An arginine projected from a helix at this binding site, near hydrophobic side chains and the edge of a β-strand. The target was a Roadblock/LAMTOR2 domain-containing protein from unclassified Acidobacteriota, possibly one domain of it, and the binder was an 82-residue miniprotein.

Target: MRSVLQEVLDRIPGSLGAAVVGLDGIPVEKVSARPGFSIDLASAEAIGVIKRAVASMRDRPAGDLEELSITGKSGLTVLRALGSDYYLCVVVGPDGIPGRARYEAWRAGLQLQEAIG

Starting binder: NDDDDNELRVDLLFSSPSDGPIRLPIRPTDPDITSLSVNARLAGDPDVTSETITDVEPGAEYLIEVTLRGGDFTIRIRRLDN

Predicted complex (target, then binder):
Amino acid sequence: MRSVLQEVLDRIPGSLGAAVVGLDGIPVEKVSARPGFSIDLASAEAIGVIKRAVASMRDRPAGDLEELSITGKSGLTVLRALGSDYYLCVVVGPDGIPGRARYEAWRAGLQLQEAIG
Amino acid sequence: NDDDDNELRVDLLFSSPSDGPIRLPIRPTDPDITSLSVNARLAGDPDVTSETITDVEPGAEYLIEVTLRGGDFTIRIRRLDN
Repeated sequence: MRSVLQEVLDRIPGSLGAAVVGLDGIPVEKVSARPGFSIDLASAEAIGVIKRAVASMRDRPAGDLEELSITGKSGLTVLRALGSDYYLCVVVGPDGIPGRARYEAWRAGLQLQEAIG
Repeated sequence: NDDDDNELRVDLLFSSPSDGPIRLPIRPTDPDITSLSVNARLAGDPDVTSETITDVEPGAEYLIEVTLRGGDFTIRIRRLDN
């Protein structure tokens, strides 16, 4: 699992960190690309957003959110579902390429989903 | 493109249709922000539904409501007044 996350960072120029997180915001696995970058804080903030969206869907679970990305001046965060209980969180700085980040998150999601089983 | 530097863009990909609102509060904090855009699509469907608001105030909270009904997305973005 950690080696897949490290490969994500290696394949995305400008990436800052990646984690597999549950809906409680606690990382199961994490890697950071830079000293001083807190993937823990970034993923907790991101999962807080998805958690509210998931809570609003509890009456209608069939429309599961597969991917959420937020792109702004400081960069982008991609959250991609890994089954029903976990998310891949990838954080990329302002110089990153959003299409590359979403592609690599999708590809890593396939590998991580197999590992989680 | 310099216009993208002042935009907060939210992209949502849904795995299957759902009849009901999904509500997502978001608080843009970038002091230079001027617009908030939301884009929604179903996996396997190339059609993207988009909504954009301008005059975004940094630090204000906005509620994004996304409803899928009969295969069509409706997106509303409303400012929440505390």

All structures and binding effects here were computed, and none was measured experimentally.

That arginine, R52, contacted the binder's second strand. The binder's first strand paired with target E66, E67, S69 and T71 through backbone hydrogen bonds. Each variant was built on the baseline, the best design so far. Mutations always refer to the binder.

## Variant 1: V10E/S15N

Binder V10 grazed target L68, S69 and I70, while S15 hydrogen-bonded to the backbone of target D64. Predicted affinity fell sharply, and no reliable pose emerged. Glutamate may have been poorly suited to the nonpolar surroundings, or asparagine may have disturbed the loop.

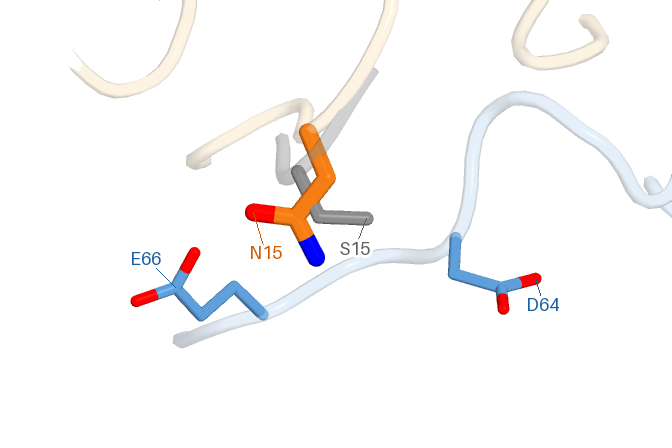
S15N is overlaid on the earlier pose near target D64 and E66, with the old side chain gray, the new one orange and target residues blue. Only one of the repeated predictions is pictured each time, with dashes for its possible hydrogen bonds; the text goes by what most predictions agree on, which may be fewer bonds.

## Variant 2: P25A/L68Q

Binder P25 lay against target R52 and hydrogen-bonded to it through its backbone; binder L68 had no consistent target contact. The variant outperformed the start in silico and became the baseline.

A25 still touched R52, without the hydrogen bond, and Q68 made no steady contact. Replacing proline frees a backbone NH, which may have suited the strand, although neither mutation was tested alone.

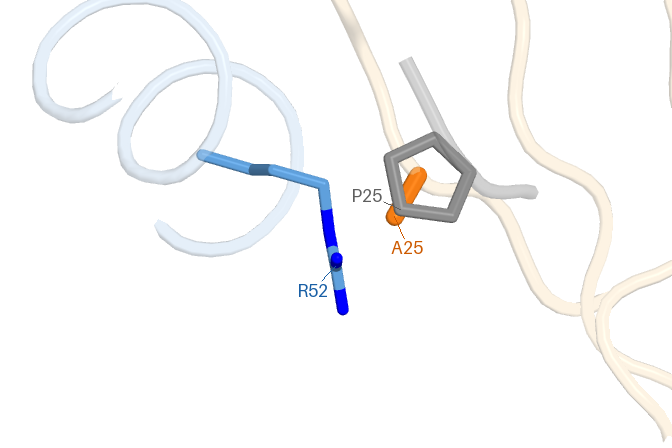
P25A is shown beside target R52.

## Variant 3: N6W/D11V/L63K

Binder D11 paired with the backbone of target S69, whereas N6 and L63 had no regular partners. The modelled interaction got much weaker, leaving no dependable pose. Removing an acid and adding a lysine may have been unfavorable near the target's arginines.

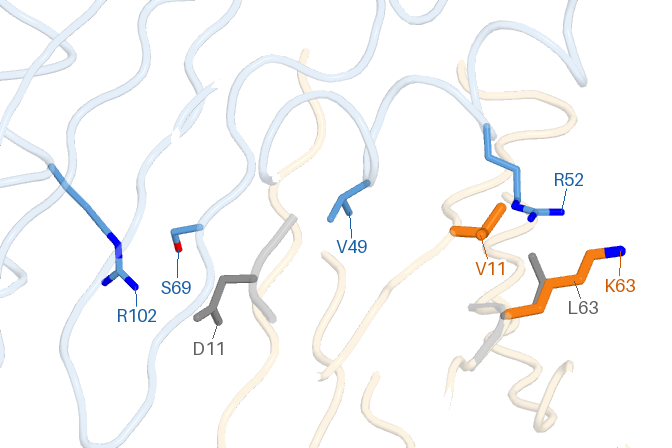
D11V and L63K are overlaid on the earlier pose with target V49, R52, S69 and R102.

## Variant 4: E7V/D19M/R23E

Binder E7 brushed target T71 and G72, D19 had no stable contact, and R23 shared a backbone hydrogen bond with target A53. This combination badly underperformed in silico. Its placement was too uncertain for contacts to explain why.

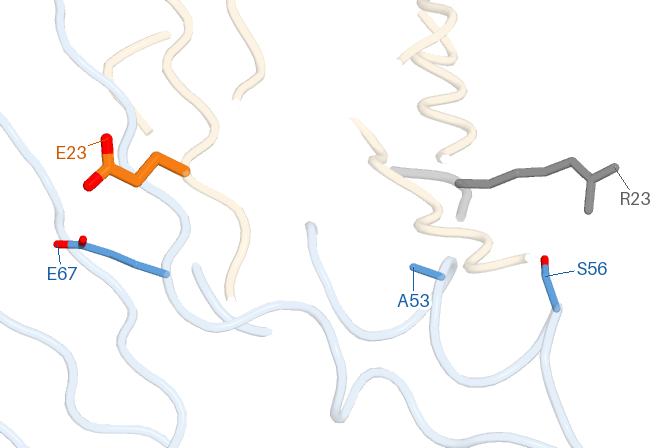
R23E is overlaid on the earlier pose near target A53, S56 and E67.

## Variant 5: D19F/R23V/L80D

Binder D19 lacked a partner, R23 bonded to target A53, and L80 skimmed target R52. Predicted affinity was essentially unchanged, so the baseline stayed.

V23 kept the backbone bond, and F19 and D80 added no contacts. The arginine side chain at 23 therefore seemed dispensable.

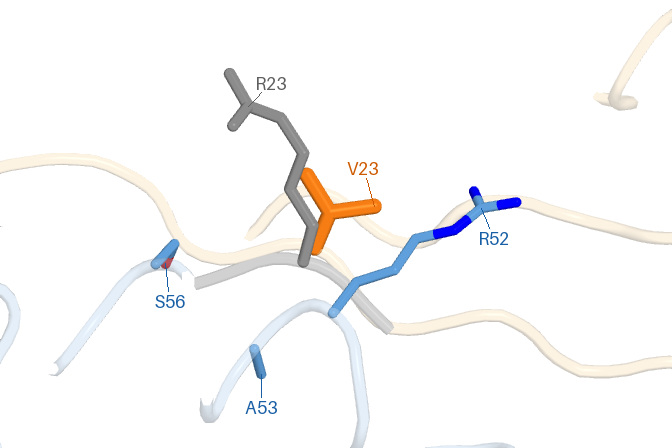
R23V is shown with target R52, A53 and S56.

## Variant 6: D11S/P21L/L24Y

Binder D11 paired with target S69, P21 had no steady contact, and L24 rested on target V49. The modelled interaction got weaker.

S11 preserved the pairing, L21 grazed target S56, M57 and R60, and Y24 reached both V49 and A53. However, binder F14, A25 and I26 lost packing contacts, perhaps because the larger tyrosine displaced its neighbors.

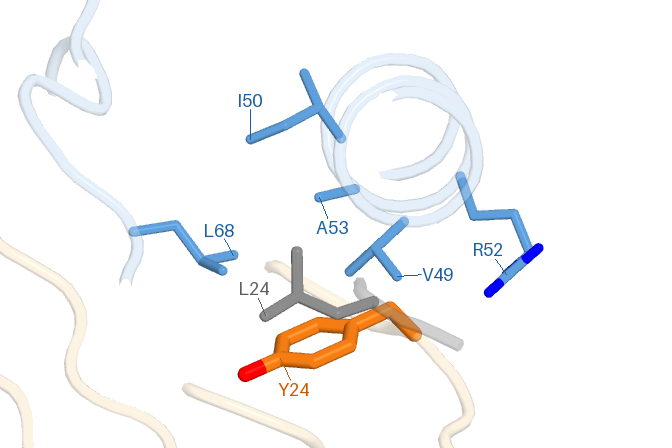
L24Y is shown among target V49, I50, R52, A53 and L68.

## Variant 7: L13R/S18D/A25L

Binder L13 paired with and packed against target E66 and E67, S18 hydrogen-bonded to target D64, and A25 touched target R52. Predicted affinity dropped steeply.

L25 still met R52, and R13 kept its backbone bonds. However, R13 lay near target R102, and D18 near target D64. These two like-charge pairs suggested repulsion.

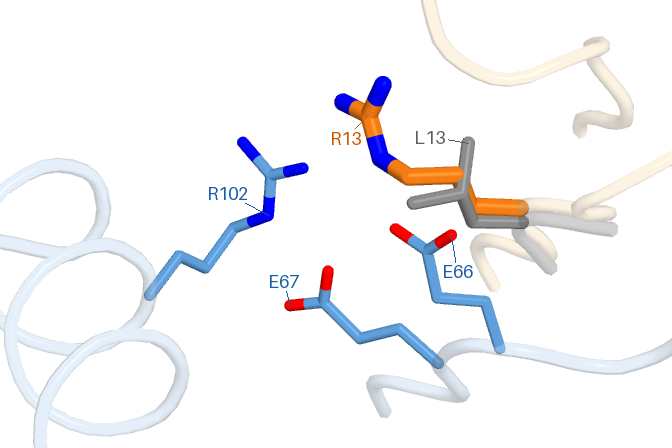
L13R is shown with target E66, E67 and R102.

## Variant 8: D3I/L13I/D32E

Binder D3 had no regular partner, L13 lay along target E66 and E67, and D32 formed a salt bridge with target K73. The modelled interaction got stronger, and all three mutations were carried forward.

I3 now packed against target T71 and G72. I13 retained both backbone partners, and E32 kept the salt bridge. The added nonpolar contact plausibly helped, as might isoleucine's preference for strands.

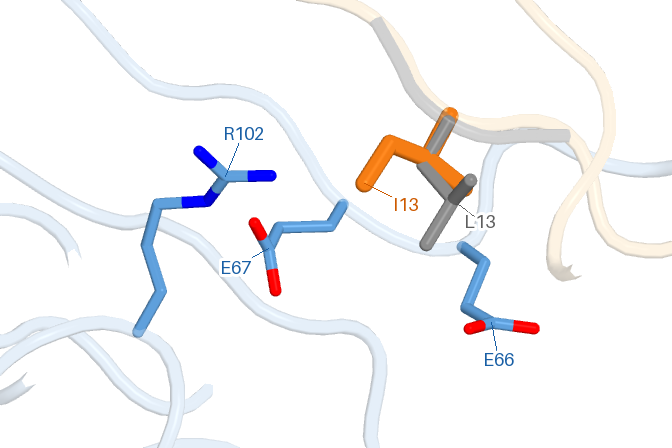
L13I is shown with target E66, E67 and R102.

## Variant 9: D5P/E32K/L63E

Binder D5 rested on target K73, E32 formed a salt bridge with it, and L63 packed against target R52. Predicted affinity rose, making this the new baseline.

P5 only grazed K73 and K32 lost contact, but E63 formed a salt bridge with R52. Binder N1 also gained hydrogen bonds to target K73 and P94, and I3 reached K73. These additions apparently outweighed the lost salt bridge.

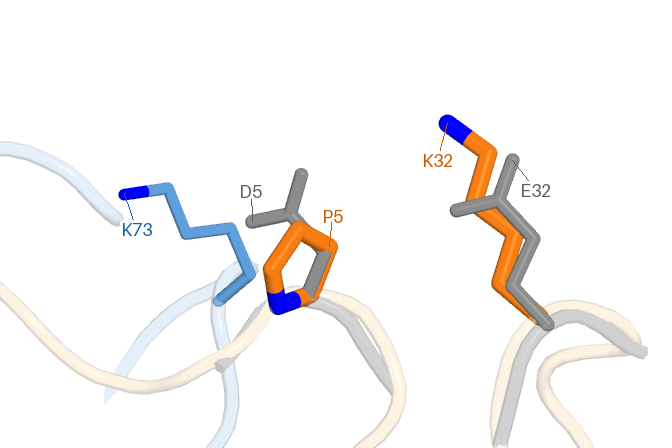
D5P and E32K are shown near target K73.

## Variant 10: N1D/P21V/A25L

Binder N1 hydrogen-bonded to target G72, K73 and P94 and lay against P98. The backbone of P21 bonded to target R60, and that of A25 to target V49. In silico, the variant underperformed by a wide margin.

D1 merely brushed P98, V21 grazed target S56 and R60, and L25 packed against target R52. All three positions lost their hydrogen bonds, which probably contributed.

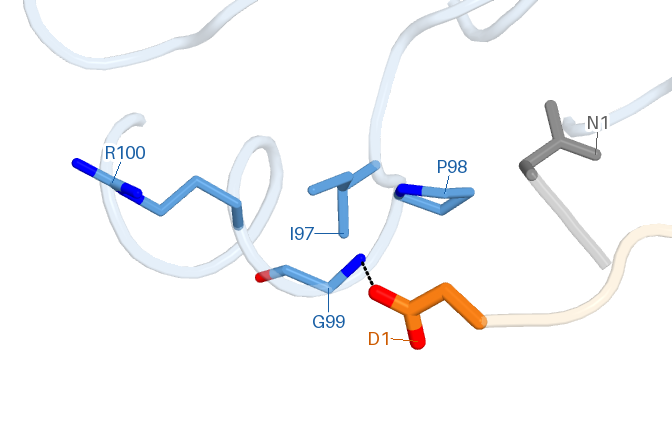
N1D is shown with target I97, P98, G99 and R100, with the old binder overlaid on the new pose.

## Variant 11: L8A/L12F/A25V

Binder L8 packed against target I70, L12 against target L65 and L68, and A25 bonded to target V49. The modelled interaction weakened greatly, with no trustworthy pose. Shrinking one leucine while enlarging other side chains may have spoiled the hydrophobic fit.

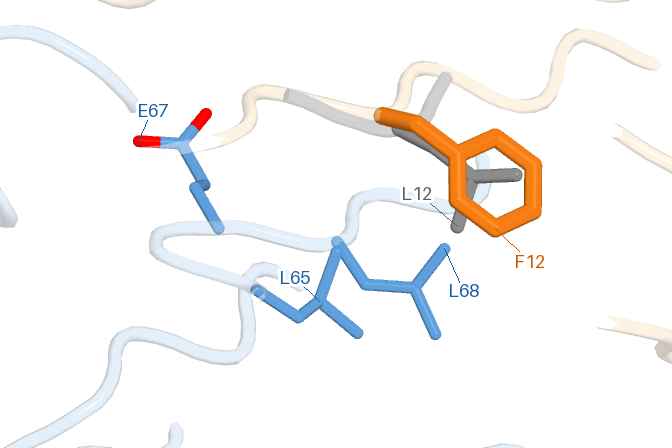
L12F is shown with target L65, E67 and L68.

## Variant 12: F14M/A43S

Binder F14 rested on target L65, and A43 lightly touched target E66. Predicted affinity held about level, and neither mutation was kept.

M14 covered target D64 and L65, and S43 hydrogen-bonded to E66, while binder L24 lost contact with target L68. Methionine seemed an adequate nonpolar substitute.

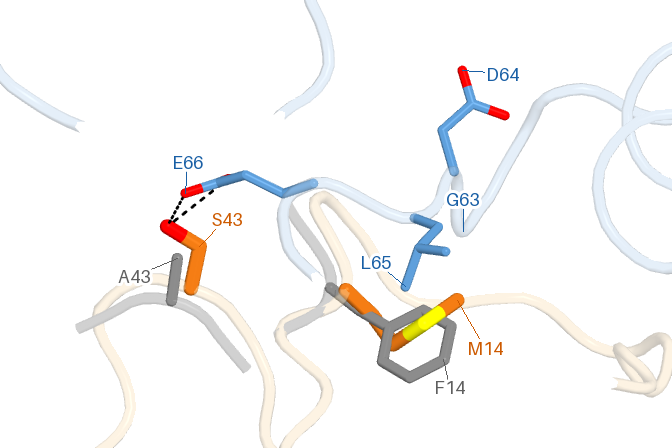
F14M and A43S are shown with target G63, D64, L65 and E66.

## Variant 13: F14R/I22M/I26W

Binder F14 contacted target L65, I22 contacted A53 and M57, and I26 contacted I70. A large fall in predicted affinity followed.

M22 kept its partners and added L65, but R14 left L65, and W26 left I70 and only skimmed target V49. Losing these two hydrophobic contacts was the likelier cause.

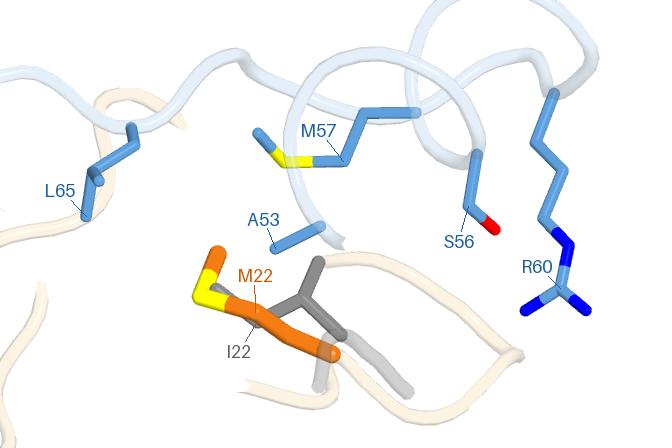
I22M is shown among target A53, S56, M57, R60 and L65.

## Variant 14: I13K/S16I/I22Y

Binder I13 paired with target E66 and E67, S16 grazed target G63, and I22 lay on target A53 and M57. The variant strongly underperformed in silico.

The binder adopted a different pose, with K13 near the like-charged target R52, I16 brushing E45, and Y22 on V49, L68 and I70. The original site may not have accommodated lysine's charge or tyrosine's bulk.

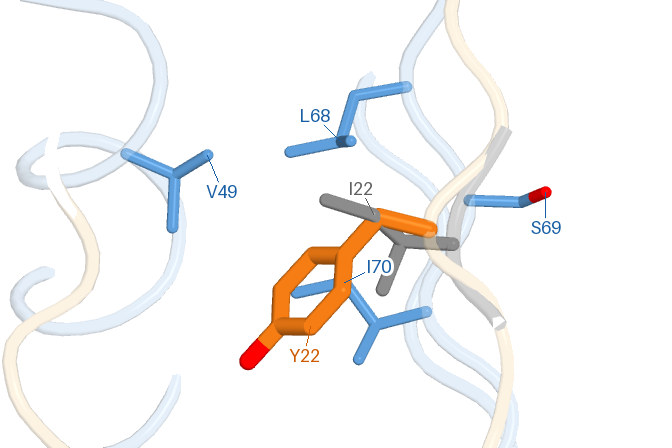
I22Y is shown with target V49, L68, S69 and I70, with the old binder overlaid on the new pose.

## Variant 15: L12Q/S16N/L24I

Binder L12 packed against target L65 and L68, S16 skimmed G63, and L24 met I50 and L68. The modelled interaction got far weaker.

The pose shifted: Q12 and N16 had no steady partners, I24 kept only L68, and binder N1 lost its hydrogen bonds. Polar glutamine was probably a poor match for the target's two leucines.

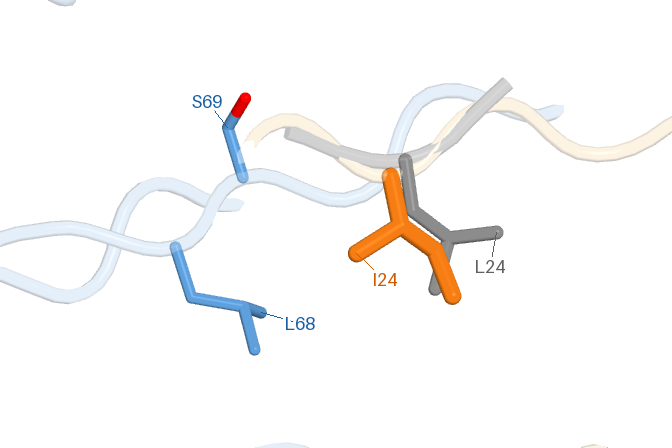
L24I is shown with target L68 and S69, with the old binder overlaid on the new pose.

## Variant 16: E7H/S18A/A25M

Binder E7 brushed target T71 and G72, S18 brushed P61, A62 and G63, and A25 bonded to V49. Predicted affinity fell markedly.

H7 kept its light contacts, A18 grazed target D64, and M25 retained its bond while reaching R52. Binder N1 again lost its hydrogen bonds, although these local changes did not explain why.

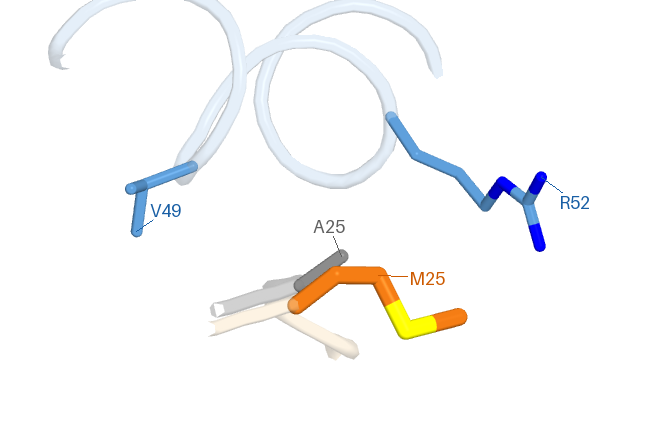
A25M is shown with target V49 and R52.

## The resulting design

Variant 9 was the best overall, carrying D3I/D5P/L13I/P25A/D32K/L63E/L68Q relative to the start. It far outperformed the start in silico, and its interface was predicted with confidence.

Final binder: NDIDPNELRVDLIFSSPSDGPIRLAIRPTDPKITSLSVNARLAGDPDVTSETITDVEPGAEYEIEVTQRGGDFTIRIRRLDN

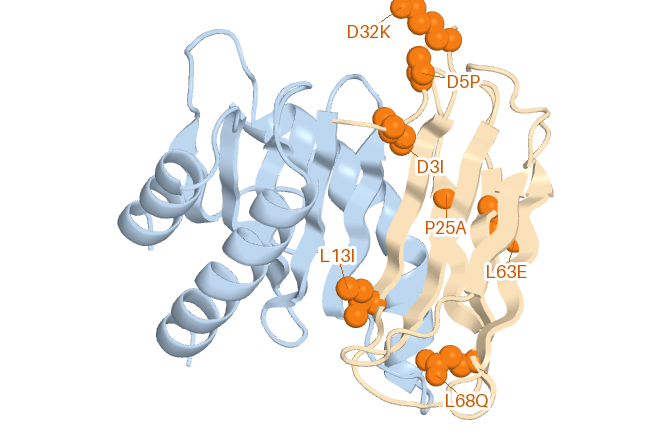
The final complex is shown with the target pale blue, the binder pale orange and side chains that differ from the start as orange spheres.

## What the target asked of a binder

The predictions favored a strand whose positions 9, 11 and 13 paired with target T71, S69, E67 and E66, with S15 holding D64. Hydrophobic side chains carried the packing: binder L8 and I26 on target I70, V10 and L12 on L68, L12 and F14 (or methionine) on L65, I22 on A53 and M57, and L24 on I50 and L68.

Around this core, the models favored acids at binder 63 and 11, facing target R52 and R102, with asparagine at 1 and isoleucine at 3 near target G72 and K73. Alanine appeared to suit position 25, since every variant that enlarged it had much lower predicted affinity.

The predictions argued against positive charge at 13, polar or charged residues at 10, 12 and 14, and large aromatics at 12, 22, 24 and 26. Because mutations always came in groups, these preferences remained inferences.